Substitutions in an antibody Fv against a Mesorhizobium DUF982 protein

The target, a DUF982 domain-containing protein from unclassified Mesorhizobium: MATHWFSPPVYVRTDRPGVTYGCNSVEGAAEELLKWTKMGPKWRKAVQVCIDAVEDRATPEEARKAFEAAAKEEGMLLPQ

The starting Fv: VH: QVQLKQSGPGLVQPSQSLSITCTVSGFSSTYSLDHWVRQSPGKGLEWLGVIYSFGYARYNTPFTSRLSINKDNSKSQVFFKMNSLQSNDTAIYYCARYNLNPKLGEVYWGQGTLVTVSA VL: DILLTQSPVILSVSPGERVSFSCRASQSIYDEVHWYQQRTNGSPRLLIKYASTRASGIPSRFSGSGSGTDFTLSINSVESEDIADYYCQQTFSIPLTFGAGTKLELK

The site comprised a helical surface and an adjoining loop. The heavy chain covered target Leu34, Trp43, Val47 and Ile51, while the light chain followed the target loop from Thr37 to Gly40, and light Glu32 formed a salt bridge with target Arg44. Numbering is sequential along each chain.

All structures and substitution effects were inferred from computer predictions, not measured. Each step began from the template, meaning the best design up to that point.

The first step was heavy p.Asn101Tyr in CDR-H3, where the asparagine only grazed target Gln48. Per the model, binding moved downward relative to the template, and the substitution was dropped. The tyrosine packed against Gln48, but heavy Leu100 ceased to, suggesting that the ring displaced a more useful contact.

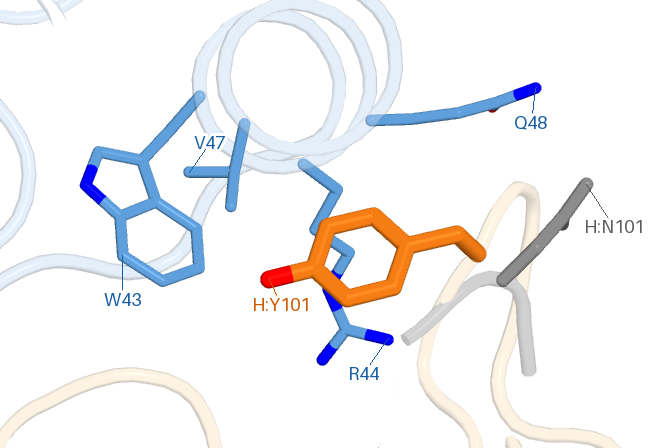
Heavy p.Asn101Tyr, with the old side chain in gray, the new one in orange, and target Trp43, Arg44, Val47 and Gln48 in blue. Here and below, any dashes link polar atoms that lie close in one sampled model; the discussion ignores those that don't recur across predictions.

Light p.Thr91Gly removed a CDR-L3 side chain at a position in marginal contact with target Met39. The variant was predicted to be neither appreciably stronger nor weaker as a binder, so threonine stayed. Glycine made similarly faint contact, and the side chain probably contributed little.

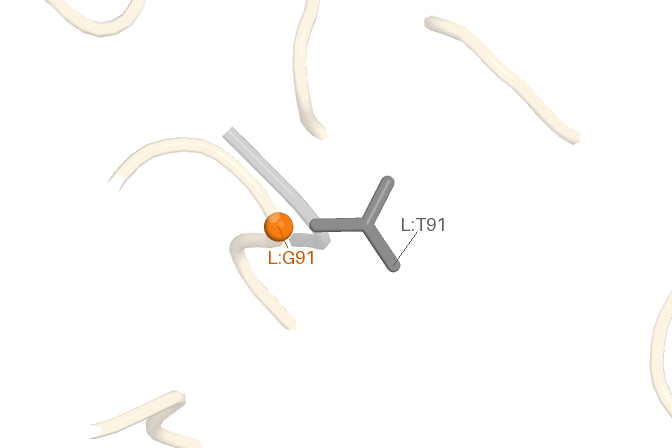
Light p.Thr91Gly, with no target residue near enough to draw.

Heavy p.Leu100Glu replaced a CDR-H3 leucine that rested against target Val47 and Gln48. In this variant, the binder's modelled hold on the target was far weaker, and leucine was retained. No reliable bound arrangement emerged. A likely reason was the cost of burying a charge against a largely nonpolar patch.

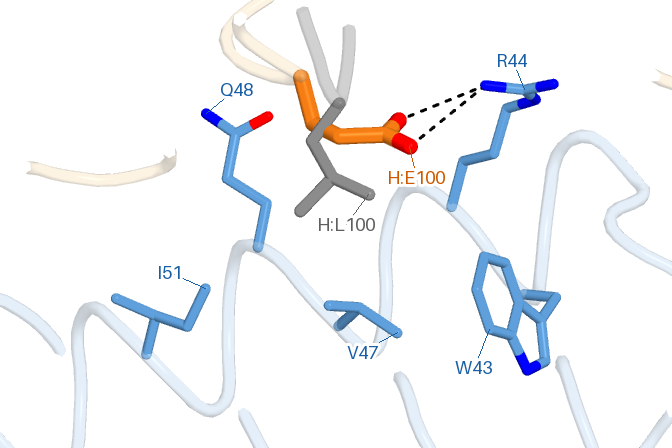
Heavy p.Leu100Glu beside target Trp43, Arg44, Val47, Gln48 and Ile51.

Heavy p.Arg58Ile altered a CDR-H2 arginine that hydrogen-bonded to the backbone of target Leu34 and Trp36. The computed binding call was a loss, leaving the template unchanged. The variant could not be placed with confidence, but an isoleucine side chain cannot donate hydrogen bonds, so the target's carbonyls probably lost a partner.

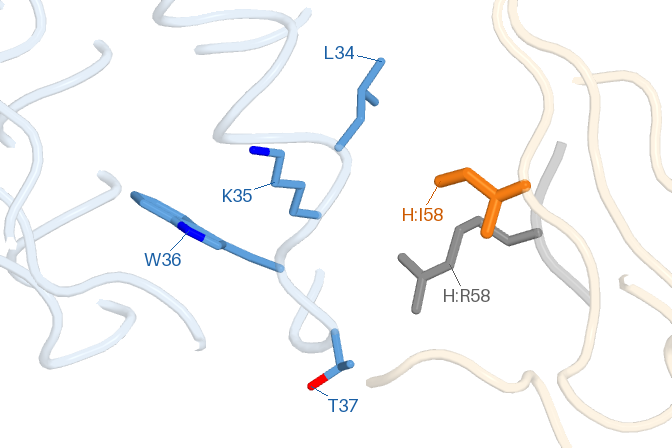
Heavy p.Arg58Ile beside target Leu34, Lys35, Trp36 and Thr37.

Light p.Ile94Arg changed a CDR-L3 residue that lay against target Thr37 and Met39 and shared a main-chain hydrogen bond with Thr37. Following the substitution, predicted binding was enhanced, and the variant became the template. Arginine preserved those contacts and added hydrogen bonds to the backbone of target Leu34 and Trp36, while heavy Arg58 gave up its bond to Trp36. The long aliphatic stem apparently stood in for isoleucine as the guanidinium group reached the carbonyls.

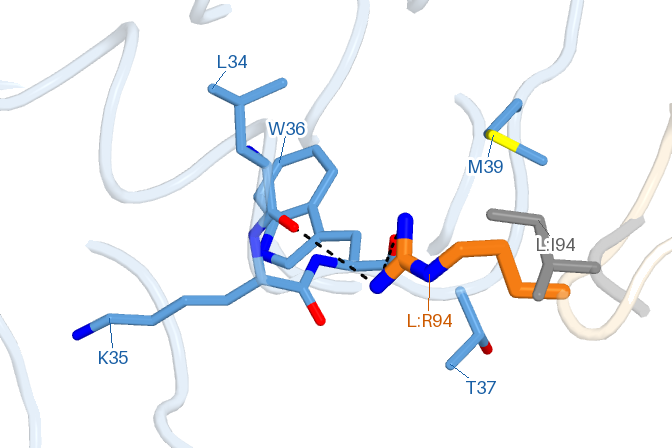
Light p.Ile94Arg with target Leu34, Lys35, Trp36, Thr37 and Met39.

Heavy p.Leu33Tyr lay in CDR-H1, where the leucine had no consistent contact with the target. The model flagged it as probably tighter than the template, and it was carried forward. Tyrosine had no consistent contact either, so direct interactions did not explain the gain. It may have supported the neighbouring loops.

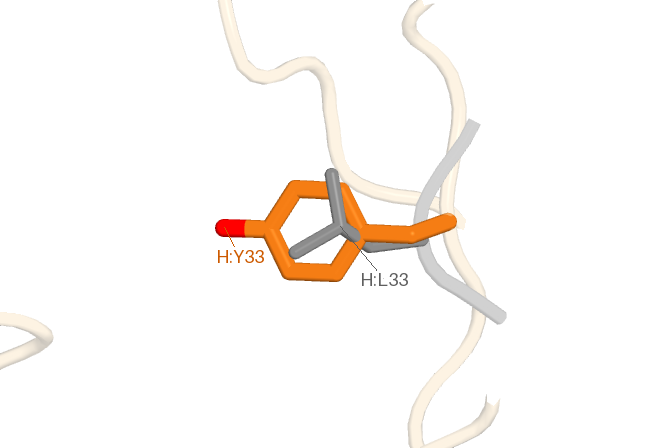
Heavy p.Leu33Tyr, with no target residue within drawing range.

Heavy p.Tyr31Met replaced a CDR-H1 tyrosine that packed against target Gln48, Ile51 and Asp52 and hydrogen-bonded to Asp52. Per the model, binding moved sharply downward, and the template stood. The variant had no dependable placement on the target. Methionine lacks both the flat ring and the hydroxyl, and either loss could have mattered.

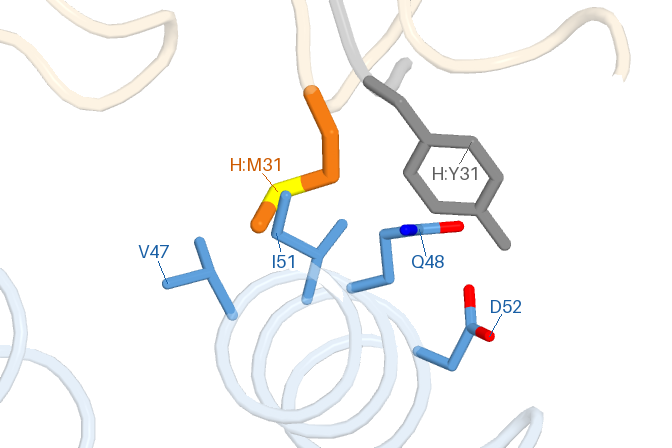
Heavy p.Tyr31Met laid onto the earlier design's pose, with target Val47, Gln48, Ile51 and Asp52.

Next came heavy p.Leu100Ile. In the template of this step, the leucine contacted target Trp43, Val47 and Gln48, and its backbone hydrogen-bonded to Gln48. The variant was predicted to be by far the weaker binder and was set aside. Isoleucine lay against target Trp43 and Arg44, without the Val47 and Gln48 contacts. Since the two side chains are hydrophobic isomers, branching next to the backbone probably spoiled the fit.

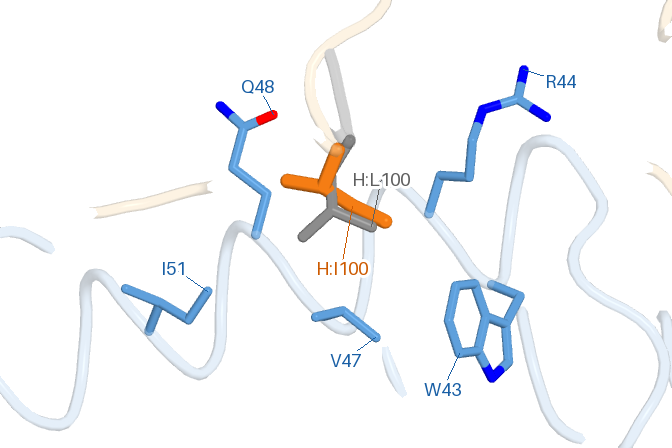
Heavy p.Leu100Ile among target Trp43, Arg44, Val47, Gln48 and Ile51.

Heavy p.Tyr31Leu exchanged the tyrosine that spanned target Gln48, Ile51 and Asp52. The binder's computed hold on the target was much weaker, so tyrosine remained. The bound arrangement was too uncertain to assign contacts. Together with the methionine result, this suggested that hydrophobicity alone could not replace a ring bearing a hydrogen-bond donor for Asp52.

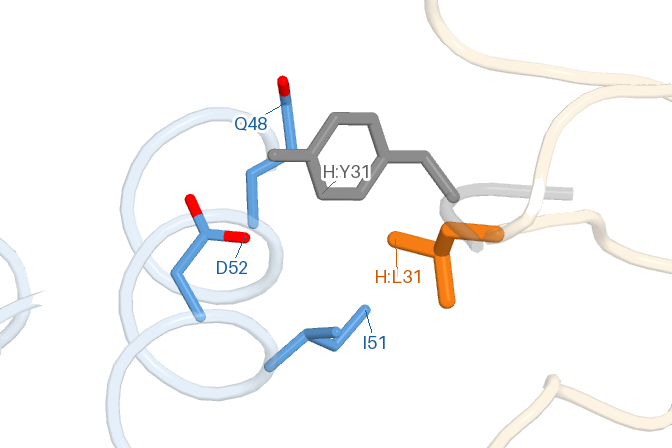
Heavy p.Tyr31Leu laid onto the earlier design's pose, with target Gln48, Ile51 and Asp52.

Heavy p.Leu100Phe put an aromatic ring where leucine met target Trp43, Val47 and Gln48. The predicted binding call was a large loss, and the substitution was not kept. Phenylalanine merely brushed target Arg44. Heavy Tyr52 also came away from Trp43, and heavy Asn101 lost a hydrogen bond it had been making to Gln48. The ring was probably too bulky for a spot that, given the glutamate and isoleucine results, seemed to select for leucine's shape.

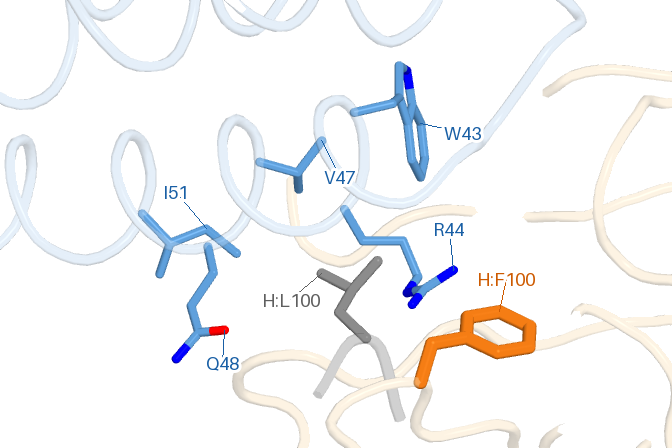
Heavy p.Leu100Phe with target Trp43, Arg44, Val47, Gln48 and Ile51.

Heavy p.Pro102Ser changed a CDR-H3 proline in glancing contact with target Arg44. Following the substitution, modelled binding was greatly reduced, and proline stayed. Serine just reached target Gln48, but heavy Leu100 lost its packing there, and both it and heavy Asn101 lost their hydrogen bonds to that glutamine. Proline's restricted backbone had probably held these neighbours in position.

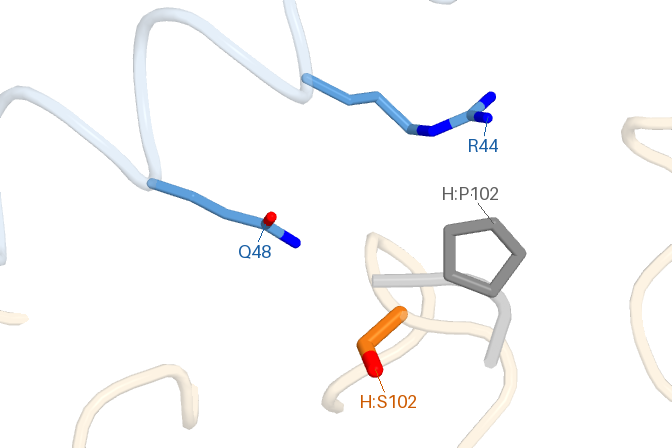
Heavy p.Pro102Ser near target Arg44 and Gln48.

Light p.Phe92Tyr added a hydroxyl to a CDR-L3 residue that lay along target Lys38, Met39 and Gly40, with a main-chain hydrogen bond to Met39. The prediction flagged it as probably tighter, and it entered the template. Tyrosine kept those interactions and also packed against and hydrogen-bonded to target Glu74, while light Ser93 gained a hydrogen bond to Lys38. The hydroxyl likely helped by reaching a carboxylate without disturbing the ring's seat.

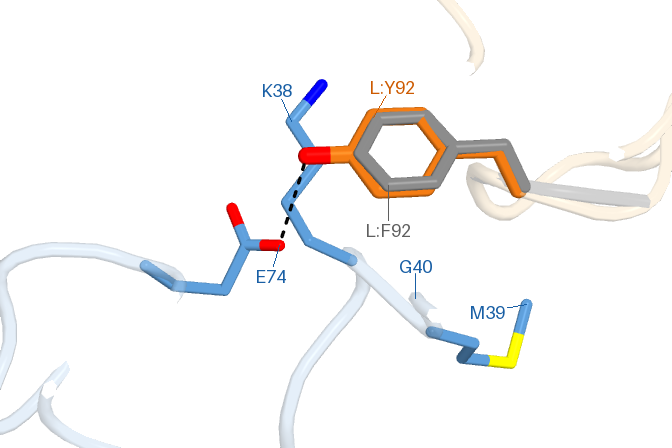
Light p.Phe92Tyr with target Lys38, Met39, Gly40 and Glu74.

Heavy p.Gly105Glu gave a side chain to a CDR-H3 position that had no persistent target contact. Per the model, binding moved downward, and glycine was retained. Glutamate only skimmed target Arg44, while heavy Leu100 and Asn101 stopped packing against target Gln48 and the Asn101 hydrogen bond disappeared. Any attraction to the arginine was apparently outweighed by a disturbance of the loop.

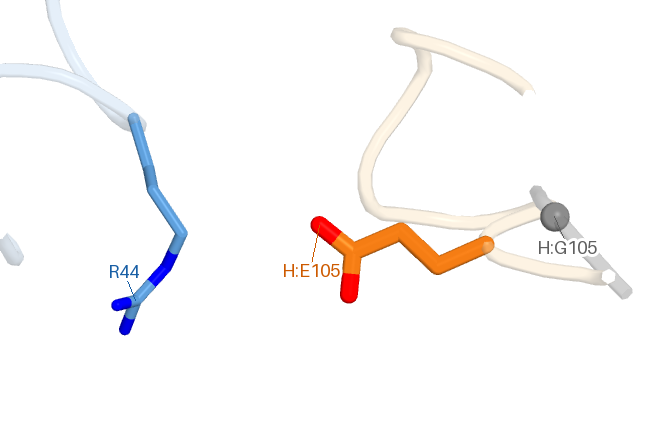
Heavy p.Gly105Glu near target Arg44, with the old binder laid onto the new pose.

Heavy p.Tyr98Gln replaced another CDR-H3 residue with no lasting contact to the target. The variant was expected to be a much weaker binder than the template and was discarded. Glutamine did not engage the target either. Heavy Tyr33 now met target Trp43, but heavy Leu100 lost its packing against Trp43 and target Gln48, and heavy Asn101 its hydrogen bond to Gln48. The original ring may have braced the loop from within the antibody.

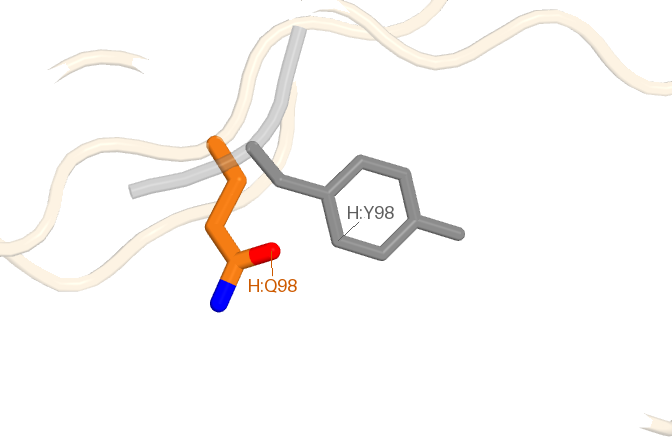
Heavy p.Tyr98Gln, with no target residue close enough to show.

Heavy p.Tyr56His altered a CDR-H2 tyrosine that leaned on target Glu31 and Leu34. The binder's predicted hold was essentially unchanged, and the template was kept. Histidine packed only against Leu34, and a hydrogen bond from light Arg94 shifted from the backbone of target Leu34 to that of Lys35. A smaller ring seemed sufficient, implying that the Glu31 contact added little.

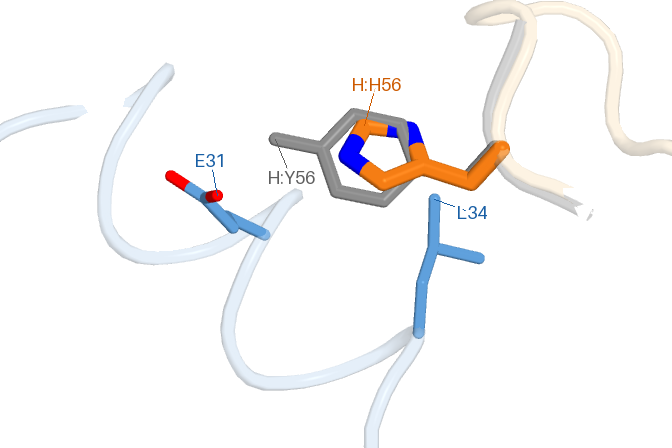
Heavy p.Tyr56His beside target Glu31 and Leu34.

The best design overall combined light p.Ile94Arg, heavy p.Leu33Tyr and light p.Phe92Tyr. It was predicted to bind far better than the starting Fv, with moderate confidence in the modelled interface.

The final Fv: VH: QVQLKQSGPGLVQPSQSLSITCTVSGFSSTYSYDHWVRQSPGKGLEWLGVIYSFGYARYNTPFTSRLSINKDNSKSQVFFKMNSLQSNDTAIYYCARYNLNPKLGEVYWGQGTLVTVSA VL: DILLTQSPVILSVSPGERVSFSCRASQSIYDEVHWYQQRTNGSPRLLIKYASTRASGIPSRFSGSGSGTDFTLSINSVESEDIADYYCQQTYSRPLTFGAGTKLELK

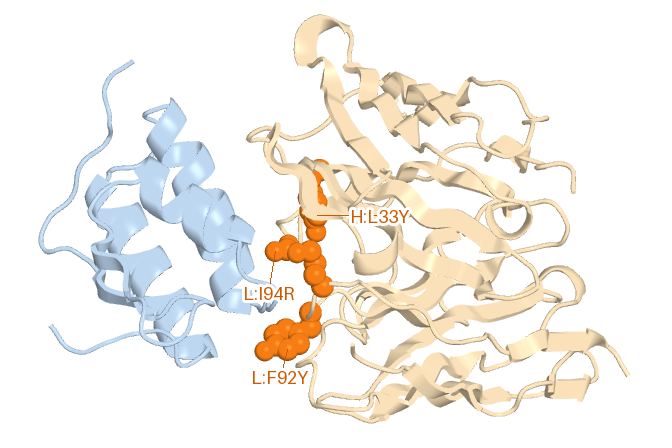
The whole final complex, with the target in pale blue, the binder in pale orange and the side chains that differ from the start as orange spheres.

Along the target's loop, the predictions favored side chains that preserved packing and added hydrogen bonds: arginine at light 94 for the backbone of target Leu34 and Trp36, and tyrosine at light 92 for target Glu74. Arginine was also preferred to isoleucine nearby at heavy 58. On the helical surface, they favored tyrosine at heavy 31 against target Ile51 and Asp52, and leucine at heavy 100 against target Trp43, Val47 and Gln48. Aromatic packing by heavy Tyr52 and Phe54 and light Tyr30 and Tyr50, and the light Glu32 salt bridge, also formed part of the interface but went untested.

Behind these contacts, the predictions favored heavy Tyr33, Tyr98, Pro102 and Gly105, probably for loop shape, while light 91 tolerated glycine and heavy 56 histidine. They argued against methionine or leucine at heavy 31, against charge, beta-branching or a ring at heavy 100, and against CDR-H3 changes, including tyrosine at heavy 101, that drew heavy Leu100 away from target Gln48.